Nanobody Design Against the BH2148 Protein

The target was the BH2148 protein of Halalkalibacterium halodurans.

Target sequence: MRVITCHPKEAPIVEELPFGVKDVLRHVGEEAMSLRFHYEGKPYTLICSKEGVRVNRQKEIKGLYGRFLLCDRAENDEWQSLNEQEAHQLCEVLATNGFSLDQIVYH

Starting nanobody, numbered sequentially along the chain: QVQLVESGGGLVQAGGSLRLSCAASGFPSSDYYVAWYRQAPGKEREWVAAISYDAGRTKYADSVKGRFTISRDNAKNTVYLQMNSLKPEDTAVYYCYVQDDIMYWGQGTQVTVSA

Backbone model:
């Protein structure tokens, strides 16, 4: 599964997770959760540790800590691989410009 | 801490073979996988192959299936990429990659395949 791997201490990369869900859990831990990430009108899935996100009582994201993954929008409750060209384009934008917490939605 | 040292790159004629090595040192986790990536001039870094530590499983990009073989020697803490039937399109800098507490990359080894 092709993802963008993000960590606060490192530049993001396009990574191939060769062994599916096991690799996701190895990256973010057993208490993985999904959030919605919006970029230029397109929704993506953000996968993080439950302990790596701070949410207020209004369900607003107030902090995102540690490693997280970006993948395509989920289909049938399954995480979807990013298109190769789109993954590299989005990864370059994130490496150059970063992201804002208001692009991330709790649901 | 993980340190990755790559070797085995060089110049080879089309149809030839090379074996790349990635020697890992420091403190690797038994739960990690090792991957090879490559980057050709003017192109994005692309995934080539991976080997799991715990399951002995391997996976390959479609462009190298049947030509490249990833393997490991746990006694030497070394991962190999055997590259056969090399093509000019395989010309790139090849990087070893391990995801552990952070992302670890080797310095890269140049592979040049002449027509």
């Amino acid at each position: 599964m092709r993802v963008i791997t993000c960590h606060p201490k490192e530049a993001p990369i396009v990574e191939e997770l060769p062994f599916g869900v096991k690799d996701v859990l190895r990256h973010v831990g057993e208490e993985a959760m999904s959030l919605r990430f919006h970029y230029e009108g397109k929704p993506y899935t953000l996968i993080c540790s439950k302990e790596g996100v701070r949410v207020n009582r209004q369900k607003e994201i107030k902090g995102l800590y540690g490693r997280f993954l970006l993948c395509d929008r989920a289909e049938n409750d399954e995480w979807q691989s990013l298109n190769e060209q789109e993954a590299h384009q989005l990864c370059e934008v994130l490496a150059t410009n970063g992201f804002s917490l208001d692009q991330i939605v709790y649901h | 801490q993980v340190q990755l040292v790559e070797s085995g790159g060089g110049l080879v004629q089309a149809g030839g073979s090379l074996r790349l090595s990635c020697a890992a040192s420091g403190f690797p986790s038994s739960d990690y996988y090792v991957a090879w990536y490559r980057q050709a001039p003017g192109k994005e870094r692309e995934w080539v192959a991976a080997i799991s530590y715990d399951a002995g499983r391997t996976k390959y990009a479609d462009s190298v299936k049947g030509r490249f073989t990833i393997s490991r020697d746990n006694a030497k803490n070394t991962v190999y990429l055997q590259m056969n039937s090399l093509k000019p399109e395989d010309t790139a800098v090849y990087y070893c990659y391990v995801q552990d507490d952070i992302m670890y990359w080797g310095q890269g080894t140049q592979v040049t395949v002449s027509a």

All structures and binding effects described here were predicted by computation, and none was measured in an experiment.

Trial 1. Asp31→Ser, Ala50→Glu and Arg57→Lys were made in the starting nanobody, the first parent, and the modelled interface deteriorated greatly. The variant could not be placed reliably on the target. In the parent, the backbone of Asp31 hydrogen-bonded to target Arg26, while Ala50 and Arg57 in CDR2 rested against target Pro18 and Phe19, respectively. A charged glutamate may have suited this nonpolar patch poorly. The parent was kept.

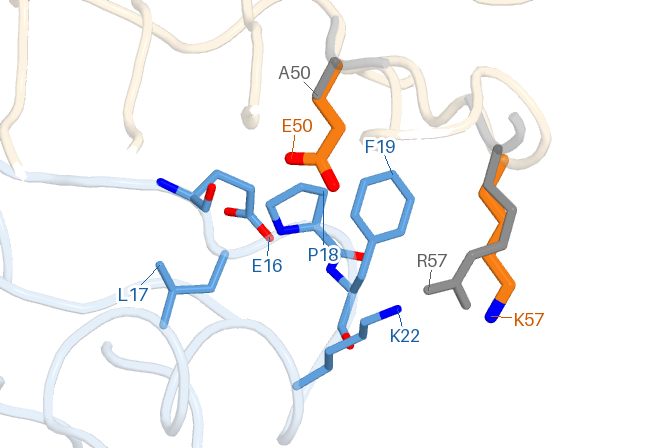
Ala50→Glu and Arg57→Lys overlaid on the parent's pose near target Pro18, Phe19 and Lys22, with old side chains gray, new ones orange and target residues blue. Here and below, any dashes link polar atoms that lie close in one sampled model; a bond that most other predictions lack is treated as absent in the text.

Trial 2. With Ile51→Val and Tyr97→Arg, the modelled interface deteriorated sharply, leaving no dependable binding arrangement. Ile51 had only grazed target Phe19, but Tyr97 in CDR3 had lain against target Ile13 and Glu15 and hydrogen-bonded to the latter. Arginine complements glutamate in charge, yet probably could not reproduce the fit of the aromatic ring. Neither substitution was retained.

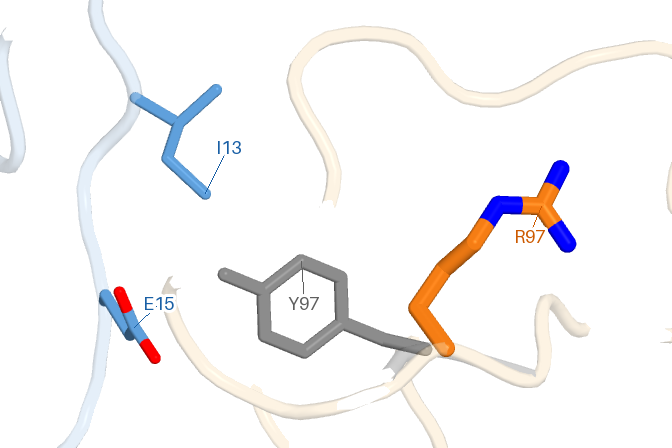
Tyr97→Arg overlaid on the parent's pose beside target Ile13 and Glu15.

Trial 3. Asp31→Ala, Ile51→Gly and Tyr97→Trp caused a large deterioration of the modelled interface, and the variant's position was uncertain. Tryptophan is aromatic, but it is bulkier than tyrosine and lacks the hydroxyl that could reach target Glu15. Glycine at 51 may also have loosened the strand supporting CDR2, so the cause could not be singled out. The parent stood.

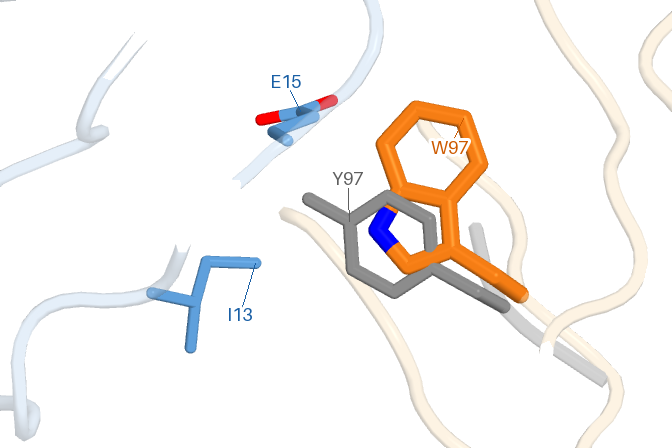
Tyr97→Trp superimposed on the parent's pose, with target Ile13 and Glu15.

Trial 4. After Asp54→Ser, Ile102→Phe and Met103→Gly, the modelled interface deteriorated severely, with no credible docking. Asp54 had made no lasting target contact. In CDR3, Ile102 and Met103 had both leaned on target Glu10, and Met103 also touched target Ile13 and hydrogen-bonded to Glu10 through its backbone. Glycine can form such a bond, but its flexibility, or the neighboring ring, may have unsettled the loop. The set was discarded.

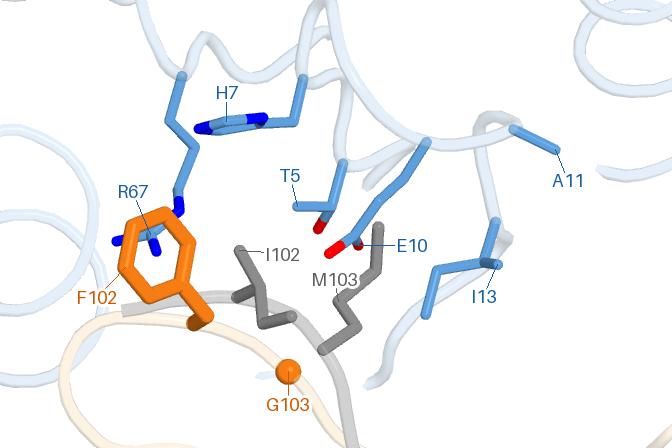
Met103→Gly and Ile102→Phe overlaid on the parent's pose near target Glu10, Ile13 and Arg67.

Trial 5. Tyr32→Glu and Asp54→Gly were combined, and the modelled interface deteriorated greatly. No trustworthy complex emerged. Tyr32 in CDR1 had merely brushed target Arg26, and Asp54 had no regular partner, so the contacts did not explain the result. The parent was unchanged.

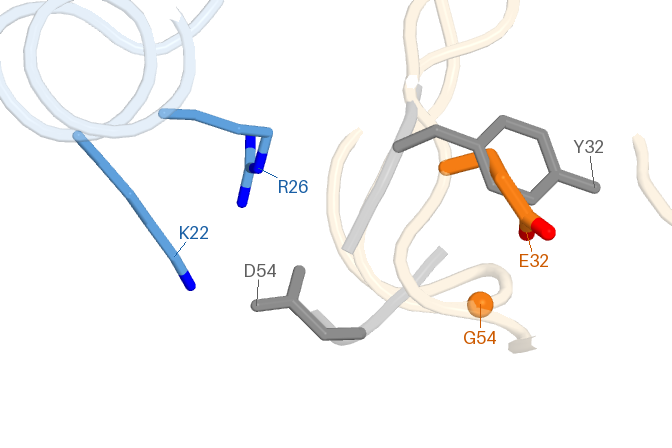
Tyr32→Glu and Asp54→Gly laid onto the parent's pose, with target Lys22 and Arg26.

Trial 6. Ile102→Leu and Met103→Lys improved the modelled interface. Leu102 made only light contact with the target, but Lys103 stayed against target Glu10 and Ile13 and exchanged the backbone bond to Glu10 for hydrogen bonding to target Thr5. Lysine's hydrocarbon stem and polar tip plausibly suited this mixed surface. Elsewhere, binder Lys59 gained a salt bridge to target Glu16, and binder Glu44 no longer lay near the like-charged target Glu92. The pair was carried forward as the new parent.

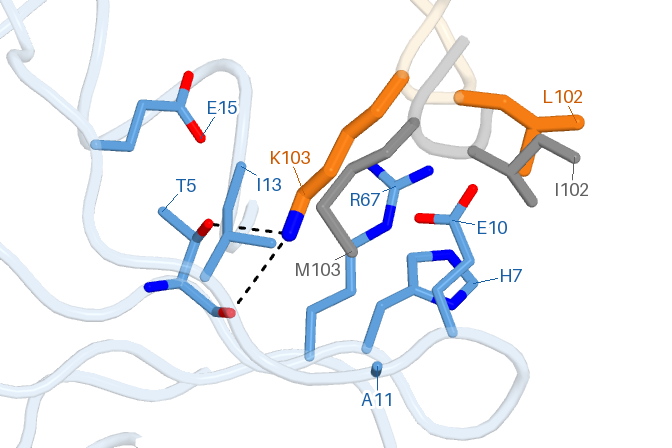
Met103→Lys and Ile102→Leu among target Thr5, His7, Glu10, Ile13 and Arg67.

Trial 7. Ser52→Asp, Arg57→Asp and Lys103→Ser left the modelled interface essentially unchanged. Both aspartates kept contact with target Phe19, and Asp52 and the existing Asp54 formed salt bridges to target Lys22. Ser103 restored the backbone bond to target Glu10 but gave up target Thr5 and Ile13. Binder Asp31 lost its links to target Lys22 and Arg26, and binder Tyr33 its bond to target Glu15. Gains and losses apparently balanced, and the parent was kept.

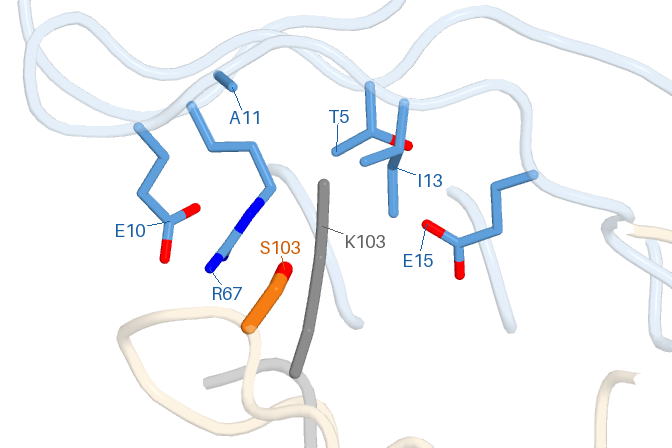
Lys103→Ser with target Thr5, Glu10 and Ile13.

Trial 8. The modelled interface deteriorated with Tyr32→Gln, Tyr97→His and Asp101→Val. Gln32 settled more fully against target Arg26. His97 preserved the hydrogen bond to target Glu15 but not tyrosine's close packing there, while Val101 lost the backbone bond to target Arg67. The smaller ring and the detached loop residue may have outweighed a new salt bridge from binder Asp100 to Arg67. None of the substitutions was adopted.

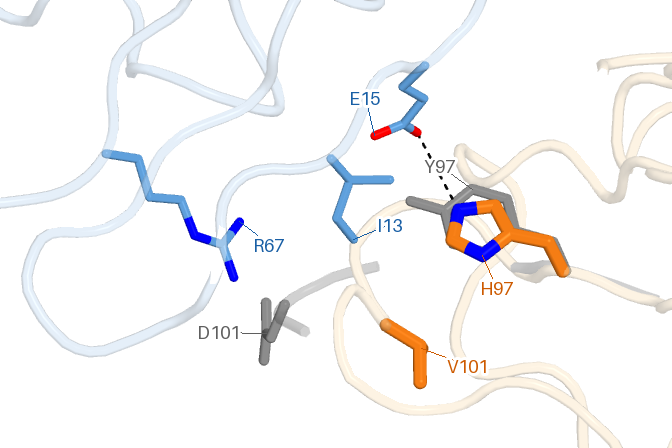
Tyr97→His and Asp101→Val near target Ile13, Glu15 and Arg67.

Trial 9. Tyr33→Asn, Ser52→Asp and Lys103→Ser produced an improvement in the modelled interface. Tyr33 had bonded to target Glu15 and Glu16 and covered Pro18, Phe19 and Asp23, whereas the smaller Asn33 hydrogen-bonded to Asp23. Asp52 paired with target Lys22, and Ser103 bonded to target Glu10 through both backbone and side chain. Binder Trp47 and Lys59 gained contact with target Pro18 and Phe19, respectively, perhaps because removing the tyrosine let that loop settle differently. Trial 7 suggested that Asp52 and Ser103 depended on context, although it had also altered position 57. This variant became the parent.

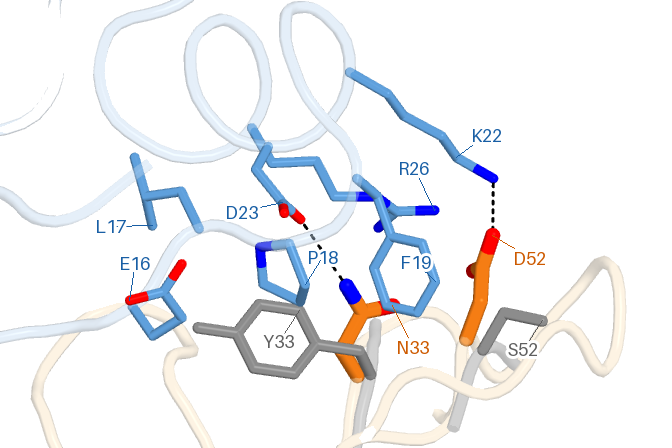
Tyr33→Asn and Ser52→Asp facing target Pro18, Phe19, Lys22 and Asp23.

Trial 10. Under Thr58→Phe, Tyr97→Ser and Leu102→Tyr, the modelled interface deteriorated steeply, and no reliable orientation was found. Thr58 had scarcely reached target Phe19, and Leu102 had rested on target Glu10. Serine at 97 retained a hydroxyl but was probably too short to cover target Ile13 and reach Glu15, though either added ring could also have interfered. The parent remained.

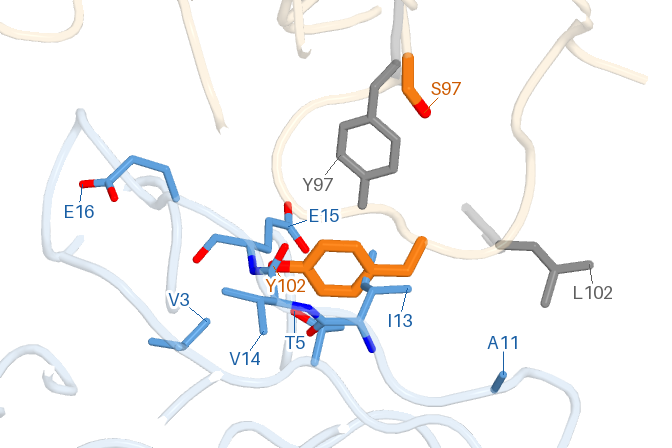
Leu102→Tyr and Tyr97→Ser overlaid on the parent's pose near target Thr5, Ile13 and Glu15.

Trial 11. When Asp54→Ser, Arg57→Asp and Asp100→Thr were introduced, the modelled interface improved. Ser54 surrendered a salt bridge to target Lys22, but Asp57 maintained contact with target Phe19 while removing a positive charge from beside that lysine. Thr100 preserved the backbone bond to target Arg67, and binder Gln99 gained a hydrogen bond to target His27. Relief of repulsion may have helped, although Asp57 had brought no net gain in trial 7's combination. All three substitutions passed into the new parent.

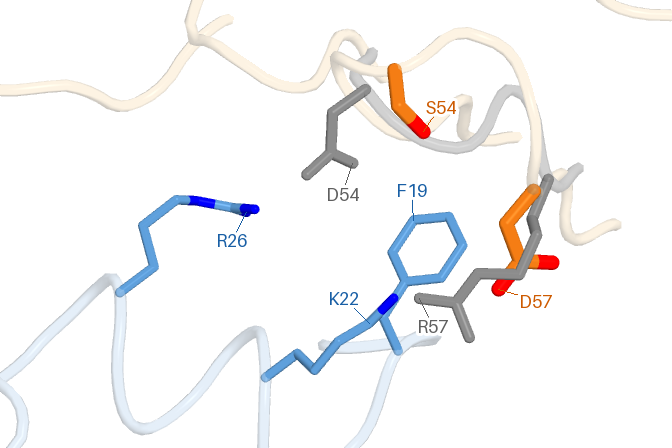
Arg57→Asp and Asp54→Ser with target Phe19, Lys22 and Arg26.

Trial 12. Asp57→Asn, Leu102→Asp and Ser103→Leu made the modelled interface deteriorate greatly. Asn57 still met target Phe19, but both CDR3 residues left target Glu10: Asp102 only skimmed target Arg67, and Leu103 lay against it. Binder Tyr97 also lost target Ile13, and Gln99 its bond to target His27. Repulsion between Asp102 and Glu10 may have displaced the loop, and a new salt bridge from binder Asp31 to target Arg26 did not compensate. The parent was retained.

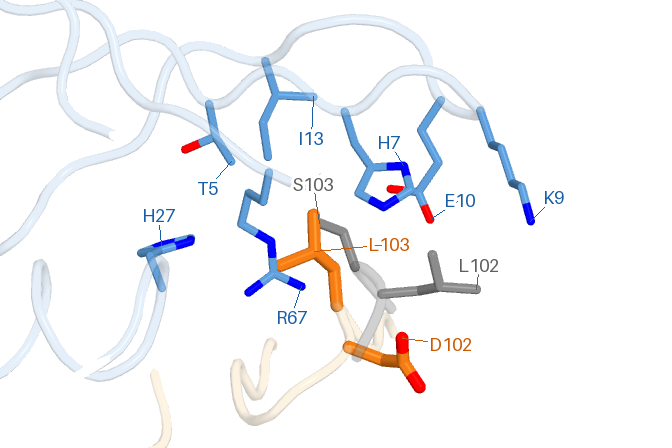
Ser103→Leu and Leu102→Asp near target Glu10, Ile13 and Arg67.

Trial 13. A large deterioration of the modelled interface followed Ala50→Phe, Tyr97→Arg and Gln99→Glu, and the variant had no convincing placement. Phenylalanine may have crowded target Phe19, which Ala50 already touched, and arginine again displaced the tyrosine at target Ile13 and Glu15. Gln99 had contacted target His27 and Arg67, and glutamate, though similar in shape, cannot donate a side-chain hydrogen bond as the amide can. The substitutions were dropped.

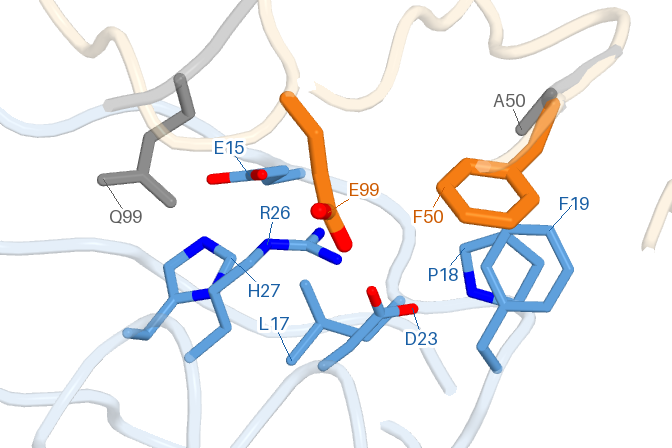
Gln99→Glu and Ala50→Phe superimposed on the parent's pose near target Pro18, Phe19 and His27.

Trial 14. Asp52→Ser, Asp57→Arg and Gln99→Asp were tested, and the modelled interface deteriorated severely, with the binding geometry left uncertain. Restoring the original CDR2 residues removed the acid paired with target Lys22 and returned a positive charge to its vicinity. The shorter Asp99 may also have failed to span target His27 and Arg67. The parent was not replaced.

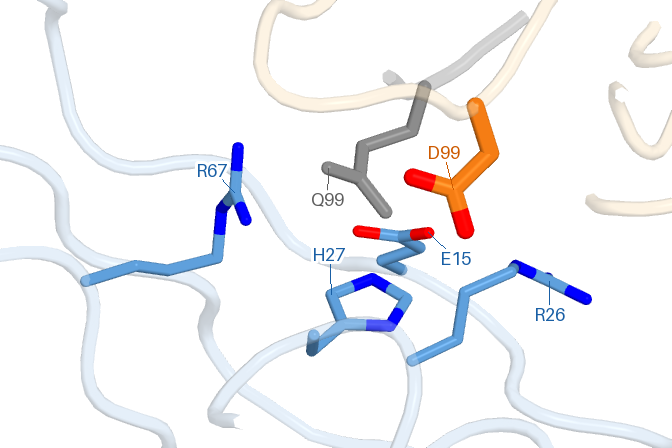
Gln99→Asp overlaid on the parent's pose beside target His27 and Arg67.

Trial 15. The modelled interface deteriorated sharply on introducing Ala50→Ile, Lys59→Arg and Asp101→Gly. The complex could not be predicted with assurance. Ala50 had touched target Phe19, and Lys59 both Pro18 and Phe19, so bulkier replacements may have obstructed that loop. Glycine could also have loosened the backbone that bonded to target Arg67. The parent was kept.

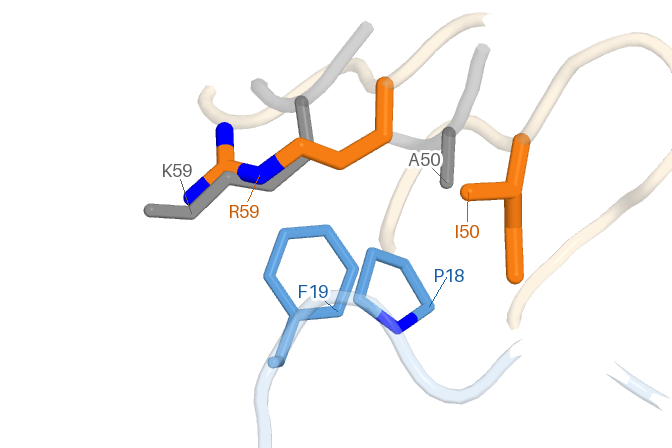
Lys59→Arg and Ala50→Ile beside target Pro18 and Phe19.

Trial 16. Asp101→Tyr and Ser103→Asn led the modelled interface to deteriorate greatly. Yet Tyr101 kept the backbone bond to target Arg67, and Asn103 reproduced serine's hydrogen bonding to target Glu10. The contacts therefore offered no explanation, and neither substitution was carried forward.

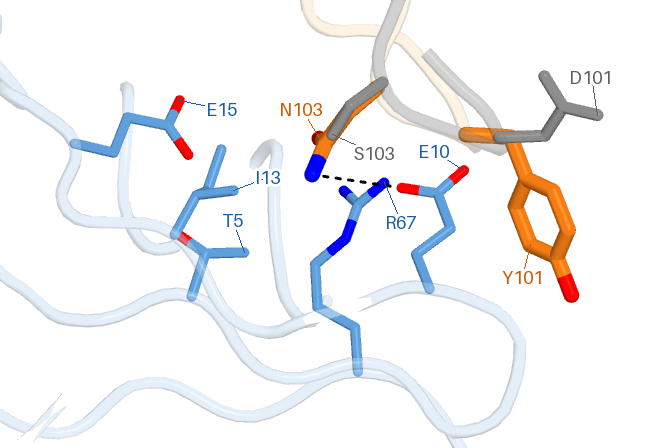
Ser103→Asn and Asp101→Tyr near target Glu10 and Arg67.

The best design overall came from trial 11. Relative to the start it carried Tyr33→Asn, Ser52→Asp, Asp54→Ser, Arg57→Asp, Asp100→Thr, Ile102→Leu and Met103→Ser, and its modelled interface was greatly improved and confidently predicted.

Final sequence: QVQLVESGGGLVQAGGSLRLSCAASGFPSSDYNVAWYRQAPGKEREWVAAIDYSAGDTKYADSVKGRFTISRDNAKNTVYLQMNSLKPEDTAVYYCYVQTDLSYWGQGTQVTVSA

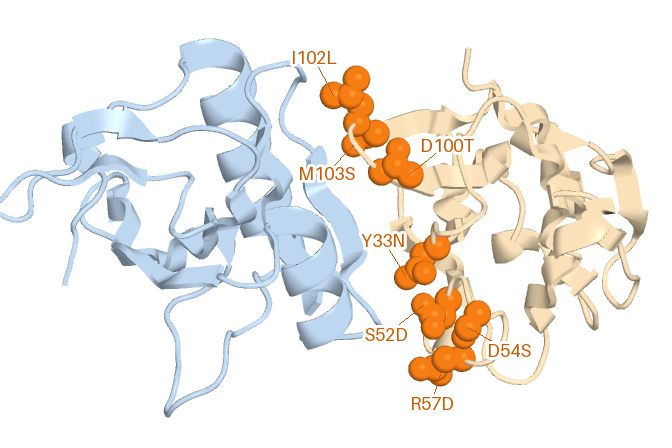
The final complex, with the target pale blue, the binder pale orange and side chains differing from the start shown as orange spheres.

Because substitutions were always made in groups, preferences at single positions remained inferences. Around target Pro18 and Phe19, the predictions favored a small Ala50 flanked by binder Trp47 and Lys59, with acidic residues at 52 and 57 and a salt bridge from Asp52 to target Lys22. They favored a compact amide at 33 for target Asp23. The framework supplied Tyr37 to bond with the backbone of target Glu16, and Glu44 to contact target His88.

In CDR3, the predictions favored tyrosine at 97 against target Ile13 and Glu15, glutamine at 99 for target His27, and Thr100 and Asp101 presenting their backbones to target Arg67. Leucine at 102 and serine at 103 together engaged target Glu10. They disfavored combinations that enlarged Ala50, replaced Tyr97 or Asp101, made position 99 acidic, or put an aromatic or acidic side chain at 102.